# Designing a minibinder for a bacterial YCII-related protein

The starting design is a helical minibinder of 65 residues with no reliable position on its target, a bacterial YCII-related domain-containing protein. All structures and outcomes here are computed, so every verdict on binding is a prediction, not a measurement.

Target: MSVYLYRLIPPRPDFPAGMTPAEGAAMQSHFAYWTGQMNRGSVIVYGPVPDPKGTWGIAVLTVGDEAQARTICAGDPAVTANAGFSFELIAMPHAIVRGDTANAS

Starting design: MLKLSDLSKQDRSEIIYFLIMYLDGAEYLGERSPEAAKIYLEAREELKENGITDASEIIEVVRKF

Folding the sequences together gives this model.
Amino acid sequence: MSVYLYRLIPPRPDFPAGMTPAEGAAMQSHFAYWTGQMNRGSVIVYGPVPDPKGTWGIAVLTVGDEAQARTICAGDPAVTANAGFSFELIAMPHAIVRGDTANAS
Amino acid sequence: MLKLSDLSKQDRSEIIYFLIMYLDGAEYLGERSPEAAKIYLEAREELKENGITDASEIIEVVRKF
Repeated sequence: MSVYLYRLIPPRPDFPAGMTPAEGAAMQSHFAYWTGQMNRGSVIVYGPVPDPKGTWGIAVLTVGDEAQARTICAGDPAVTANAGFSFELIAMPHAIVRGDTANAS
Repeated sequence: MLKLSDLSKQDRSEIIYFLIMYLDGAEYLGERSPEAAKIYLEAREELKENGITDASEIIEVVRKF
């Protein structure tokens, strides 16, 4: 398994200020999508980052390879809605993931 | 009496964001604006009472506050 950092970039630095219905719908579909990926075991953590320079989104993926990671990220409804969101995907070849004996499901 | 339009743009935006993302925003909003937290909680309760979950419907409900 390989680890990837997904960064969802909002349409503007002051997002969610002035959020349109289309942007809101994209965000809600985005949330449901990553919840589904979490439930499938493809995601370690996901959620908003309330950065003072502008809120953005993160997901950390554990998948078989970059092609799988890219397919998952390209399927994000936030991106496919064409509402001004974009993303970055960055490999984490030296990722240290918390030991799971205390946190096993 | 207290209306959404009386709040700052940031507070209005964050109310909608927390409701759409299903995040509990009450404490976060309340630290900055007790009025924003009050509107957020009232809107959240109305959404719950009416079974409203879709982003477009949530935005529409919040706009009436």

Each variant is built on the incumbent, the best design so far, and compared with it. Its mutations carry forward only if it becomes the new incumbent. Residues belong to the binder unless marked as the target's.

## Helices 1 and 4

Problem: Is I16S+I59F predicted to let the binder engage the target more strongly?

Solution: No, about as strongly, so the starting design stays. Helix 1 gains a small polar residue and helix 4 an aromatic ring, but neither design settles on the target, leaving no contacts to compare.

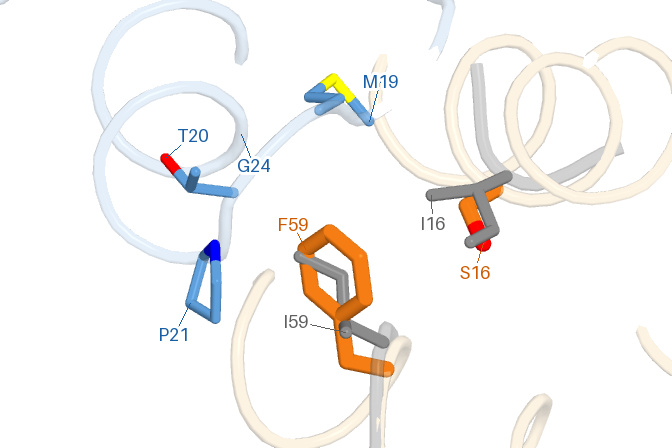
I16S+I59F near target M19, T20, P21 and G24, with old side chains gray, new ones orange and target residues blue. Throughout, dashed lines are the polar contacts of just the one model drawn; the text follows the consensus of the predictions, so the two can differ.

Problem: Is I20F+A55I expected to bind less well than the incumbent?

Solution: Yes, weaker binding is predicted. Both mutations add hydrophobic bulk, at position 20 in helix 1 and position 55 in helix 4. The placement remains uncertain, so contacts cannot explain the loss.

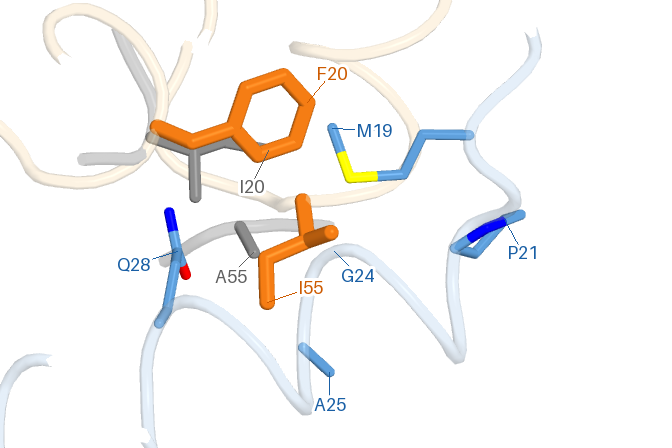
I20F+A55I near target M19, P21, G24, A25 and Q28.

Problem: Judge M21R+A55V: does predicted binding drop?

Solution: Yes, it drops. Arginine puts a charge where helix 1 had a nonpolar methionine, and branched valine replaces alanine in helix 4. Without a dependable pose, the cause is unclear.

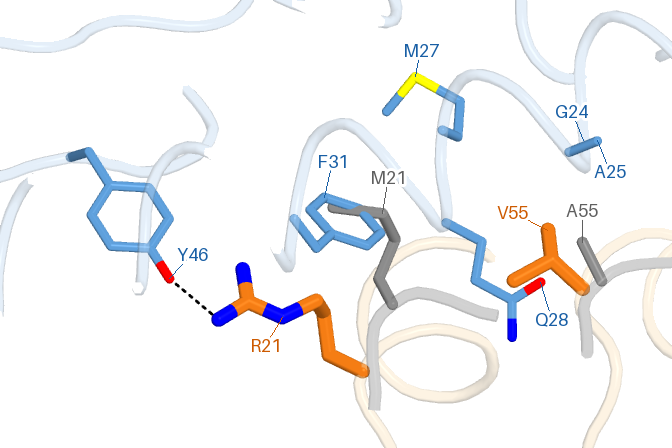
M21R+A55V near target G24, A25, M27, Q28, F31 and Y46.

Problem: Is M21H+D54A expected to strengthen binding?

Solution: No, it is expected to weaken it. Position 21 becomes a polar ring, and the loop before helix 4 loses an aspartate. Again, there is no trustworthy interface to inspect.

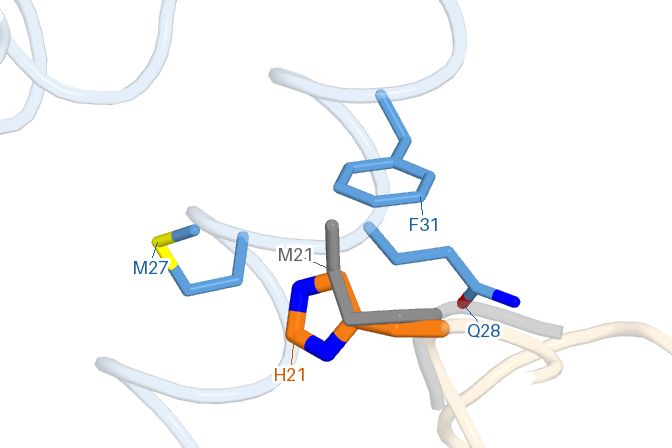
M21H near target M27, Q28 and F31.

Problem: Is weaker binding expected from F18Y+A55P?

Solution: No, better binding is predicted, and this variant becomes the incumbent. The binder now has a defined pose, with P55 resting against target P21, G24, A25 and Q28. Y18, in helix 1, makes no consistent contact with the target.

Proline suits the start of a helix, and its compact ring may fit this surface of mostly small residues better than isoleucine or valine. An indirect contribution from Y18 remains possible.

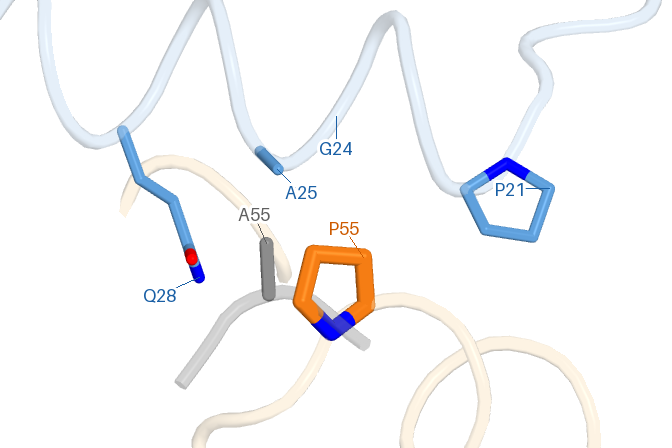
A55P near target P21, G24, A25 and Q28.

Problem: Judge I16A+M21V: does modelled binding drop?

Solution: No, it climbs sharply, giving a new incumbent. I16 had no stable contact, and A16 only grazes target M19. V21 packs against target M27 and F31, as methionine did.

The larger changes lie elsewhere. Q10 meets target A17, E14 meets target P16, and S13 hydrogen-bonds to the backbone of target G18. K9 loses a salt bridge to target D14, S13 leaves target P16, and P55 leaves target P21. The two smaller side chains may let helix 1 seat more snugly, though neither is tested alone.

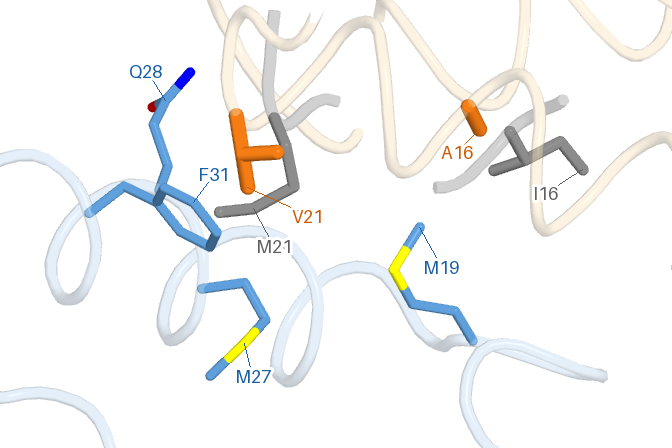
I16A+M21V near target M19, M27, Q28 and F31.

## Helix 1 and the surrounding loops and helices

Problem: Is I20V+Y28K predicted to engage the target more strongly?

Solution: No, far less strongly, and the pose becomes uncertain. In the incumbent, I20 packs against target G24 and Q28 and forms a backbone hydrogen bond to that glutamine, while Y28 in helix 2 lies on target P50. Valine shortens one packing group and lysine replaces the other with a flexible, charged chain. Either could be responsible.

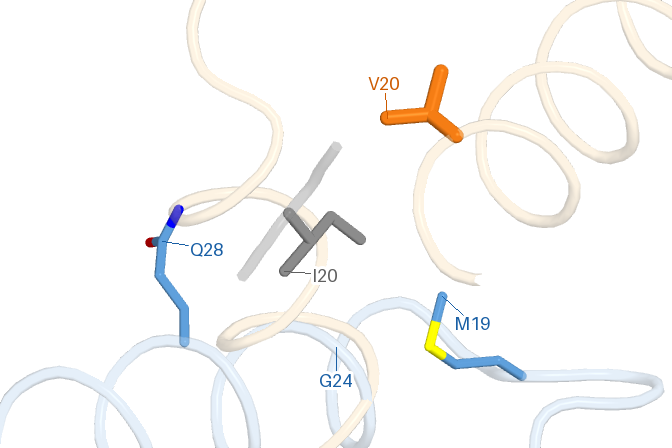
I20V laid onto the earlier design's pose, near target M19, G24 and Q28.

Problem: Would S13F+T53H be expected to bind less well?

Solution: Yes, much weaker binding is predicted, with no reliable placement. S13 had nestled against target A17 and bonded to the backbone of target G18. Phenylalanine cannot make that bond and probably crowds this target loop. Histidine could also disturb the binder loop where T53 makes a backbone hydrogen bond to target Q28.

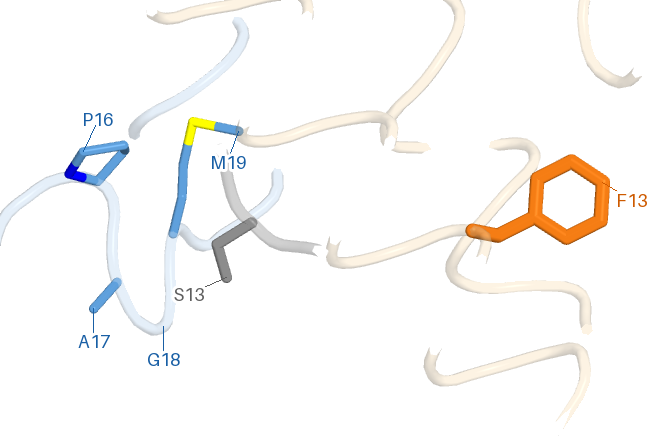
S13F laid onto the earlier design's pose, near target P16, A17, G18 and M19.

Problem: Judge L23M+I59V: does predicted binding drop?

Solution: Yes, steeply. In the loop after helix 1, M23 keeps leucine's contacts with target F31 and P48. In helix 4, V59 no longer holds the contacts I59 made with target M19 and P21. Valine may be too short, although the more flexible methionine could also carry a cost.

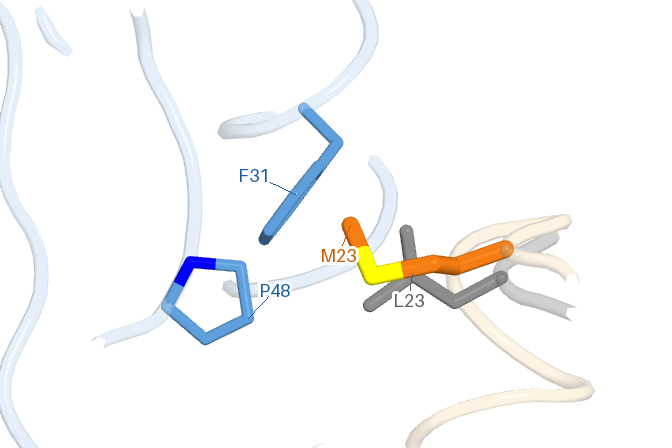
L23M near target F31 and P48.

## Around positions 13 and 17 of helix 1

Problem: Is Y17V+T53K expected to strengthen the interaction?

Solution: No, it is expected to be far weaker, and the binder has no settled position. Y17 had spread across target F15, P16, M19 and M27, a nonpolar patch that valine is probably too small to cover. Replacing T53, whose backbone bonds to target Q28, may add to the damage.

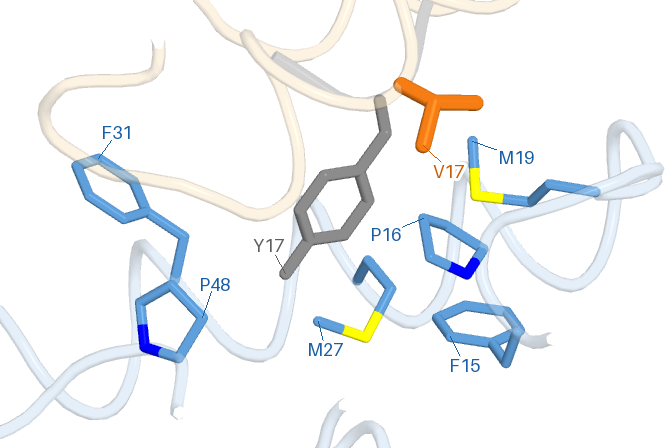
Y17V near target F15, P16, M19, M27, F31 and P48.

Problem: Is poorer binding expected from Y17I+V21M?

Solution: Yes, far poorer binding is predicted. I17 retains target P16, M19 and M27 but loses target F15, while M21 touches target M27 and F31 as valine did. Nearby, S13 trades packing on target A17 for target P16, and Y22 takes over from L23 against target F31. Hydrophobicity alone seems insufficient at position 17, but the longer residue at 21 may also unsettle the fit.

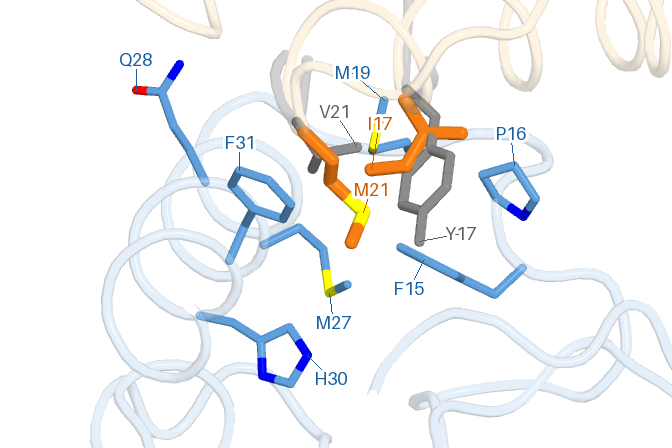
Y17I+V21M near target F15, P16, M19, M27, Q28, H30 and F31.

Problem: Judge S13I+Y17R: does computed binding drop?

Solution: Yes, it drops heavily. The binder adopts a different pose in which neither new residue keeps a lasting contact. Isoleucine removes the hydroxyl that bonded to target G18, and arginine offers a charge to the nonpolar patch that tyrosine covered. Both are plausible mismatches.

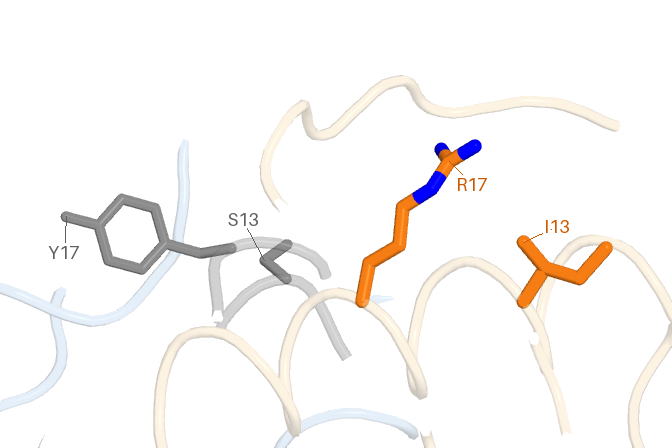
S13I+Y17R with the old binder laid onto the new pose, where no target residue is close enough to draw.

Problem: Is S13N+S56W predicted to engage the target more strongly?

Solution: No, far less strongly, and no dependable pose remains. Asparagine can form hydrogen bonds, but needs more room than serine beside target A17 and G18. In helix 4, bulky tryptophan replaces a serine that sat against target P21. Crowding at either site could explain the result.

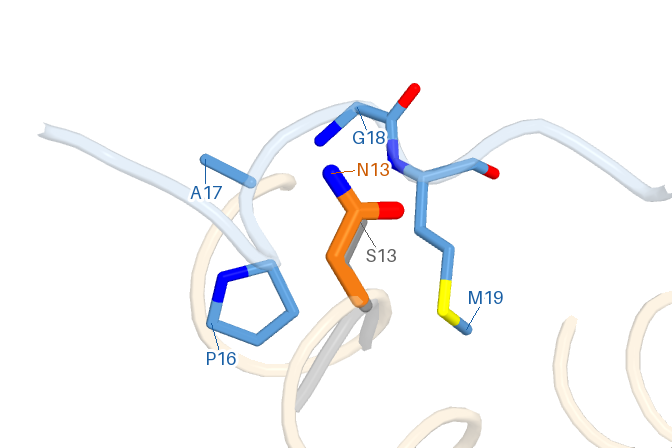
S13N laid onto the earlier design's pose, near target P16, A17, G18 and M19.

Problem: Would S13G+I59L be expected to bind less well?

Solution: No, it is predicted to bind better, and it becomes the incumbent. G13 gives up serine's hydrogen bond and only brushes target P16, A17 and M19. L59 keeps target P21 but loses target M19. Elsewhere, K9 replaces Q10 against target A17, and Y22 both packs on and hydrogen-bonds to target Q28.

The serine's bond is thus dispensable in this combination. Together with the larger residues tried at 13, this suggests that clearance matters most there, though leucine may share the credit.

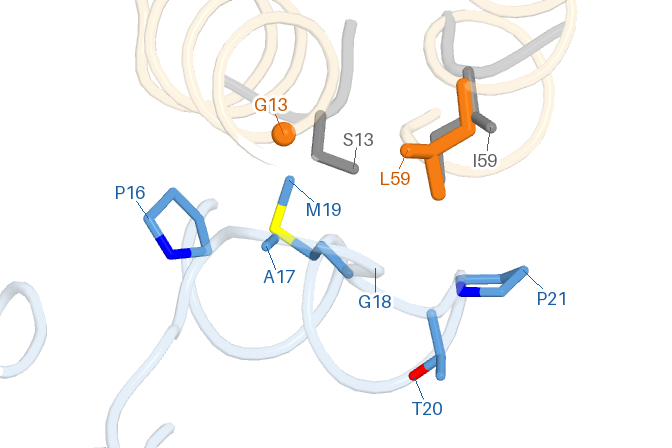
S13G+I59L near target P16, A17, G18, M19, T20 and P21.

## The edges and centre of the interface

Problem: Judge Q10R+Y28E: does predicted binding drop?

Solution: No, it holds steady, and the incumbent stays. Q10 in helix 1 only skimmed target A17, whereas the longer R10 hydrogen-bonds to the backbone of target D51 and P52. E28 still packs on target P50, but Y22 loses both interactions with target Q28. The gains and losses may cancel.

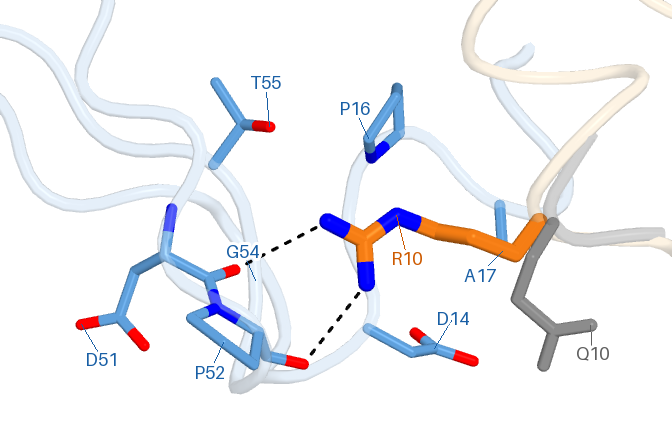
Q10R near target D14, P16, A17, D51, P52, G54 and T55.

Problem: Is L23G+S56A expected to strengthen binding?

Solution: No, it is expected to weaken it greatly. Glycine forfeits leucine's packing against target F31 and P48, and Y22 lets go of target Q28. A56 still meets target P21 as serine did, so the missing leucine, perhaps with a floppier loop, is the likelier cause.

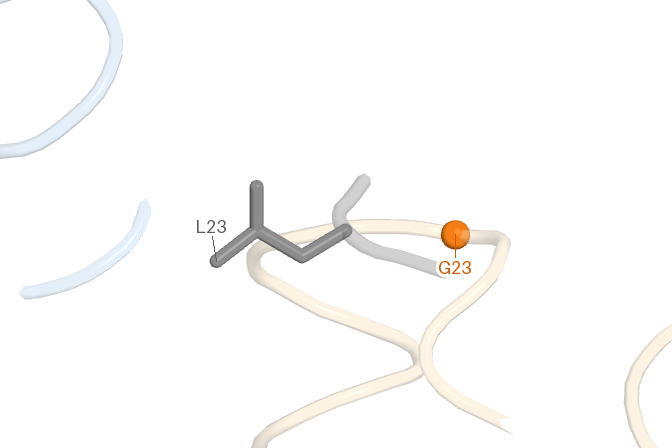
L23G with the old binder laid onto the new pose, where no target residue is close enough to draw.

Problem: Is weaker binding expected from G13S+V21M?

Solution: Yes, much weaker binding is predicted with these two starting residues restored. S13 packs on target P16 and A17 without regaining its hydrogen bond, and M21 keeps target M27 and F31. I20 gains target M19, but E14 leaves target P16 and Y22 stops packing on target Q28. Extra bulk may shift helix 1, which would fit the earlier variant carrying V21M.

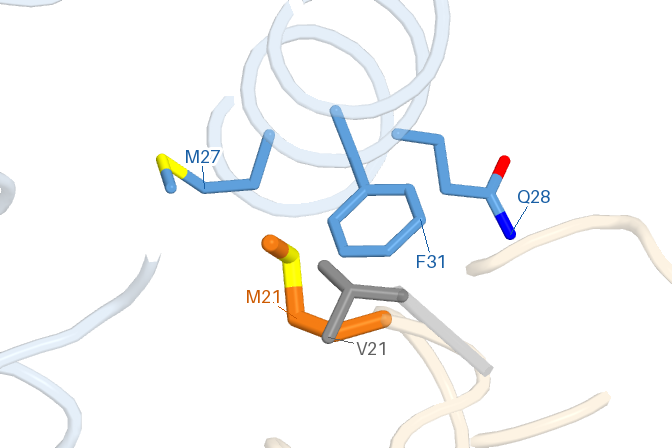
V21M near target M27, Q28 and F31.

Problem: Judge Y17V+I20H: does modelled binding drop?

Solution: Yes, it falls a long way, and the pose is no longer reliable. In the incumbent, Y17 spans target F15, P16, M19, M27, F31 and P48, while I20 sits against target G24 and Q28. Shrinking the first and making the second polar probably undermines the centre of the interface.

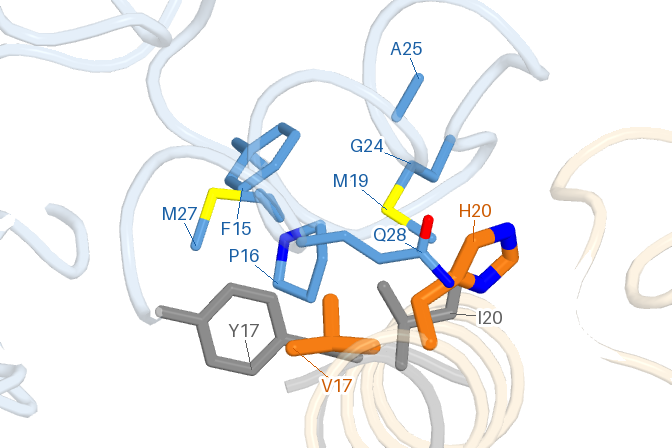
Y17V+I20H near target F15, P16, M19, G24, A25, M27 and Q28.

## The assembled interface

The best design overall carries S13G+I16A+F18Y+M21V+A55P+I59L. It is predicted to bind far better than the starting design, through a confidently modelled interface.

Final design: MLKLSDLSKQDRGEIAYYLIVYLDGAEYLGERSPEAAKIYLEAREELKENGITDPSEILEVVRKF

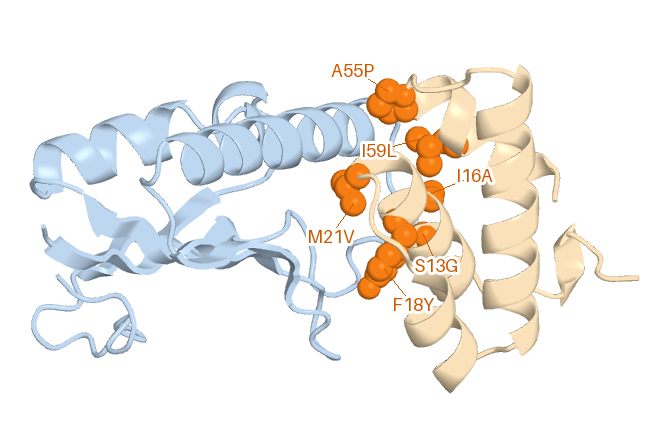
The final complex, with the target pale blue, the binder pale orange and side chains that differ from the start as orange spheres.

## What this target wants

Because the mutations come in pairs, preferences at single positions are inferences. The predictions favor a hydrophobic centre: a broad aromatic side chain, Y17, across target F15, P16, M19, M27, F31 and P48; compact V21 against target M27 and F31; and L23 against target F31 and P48.

Target Q28 is the main polar anchor, hydrogen-bonding to Y22 and the backbones of I20 and T53, while I20 also packs on target G24. Along that target helix, the predictions favor proline at binder position 55, a small residue at 56 and leucine at 59, the last two against target P21.

Beside the target loop from P16 to M19, they favor minimal side chains, G13 and A16, with K9 and E14 packing alongside. Positions 10 and 28 appear more tolerant, at least when changed together.

The predictions argue against bulk at 13 or 56, a smaller or charged replacement for Y17, replacing I20, longer side chains at 21, and trimming 23 to glycine or 59 to valine.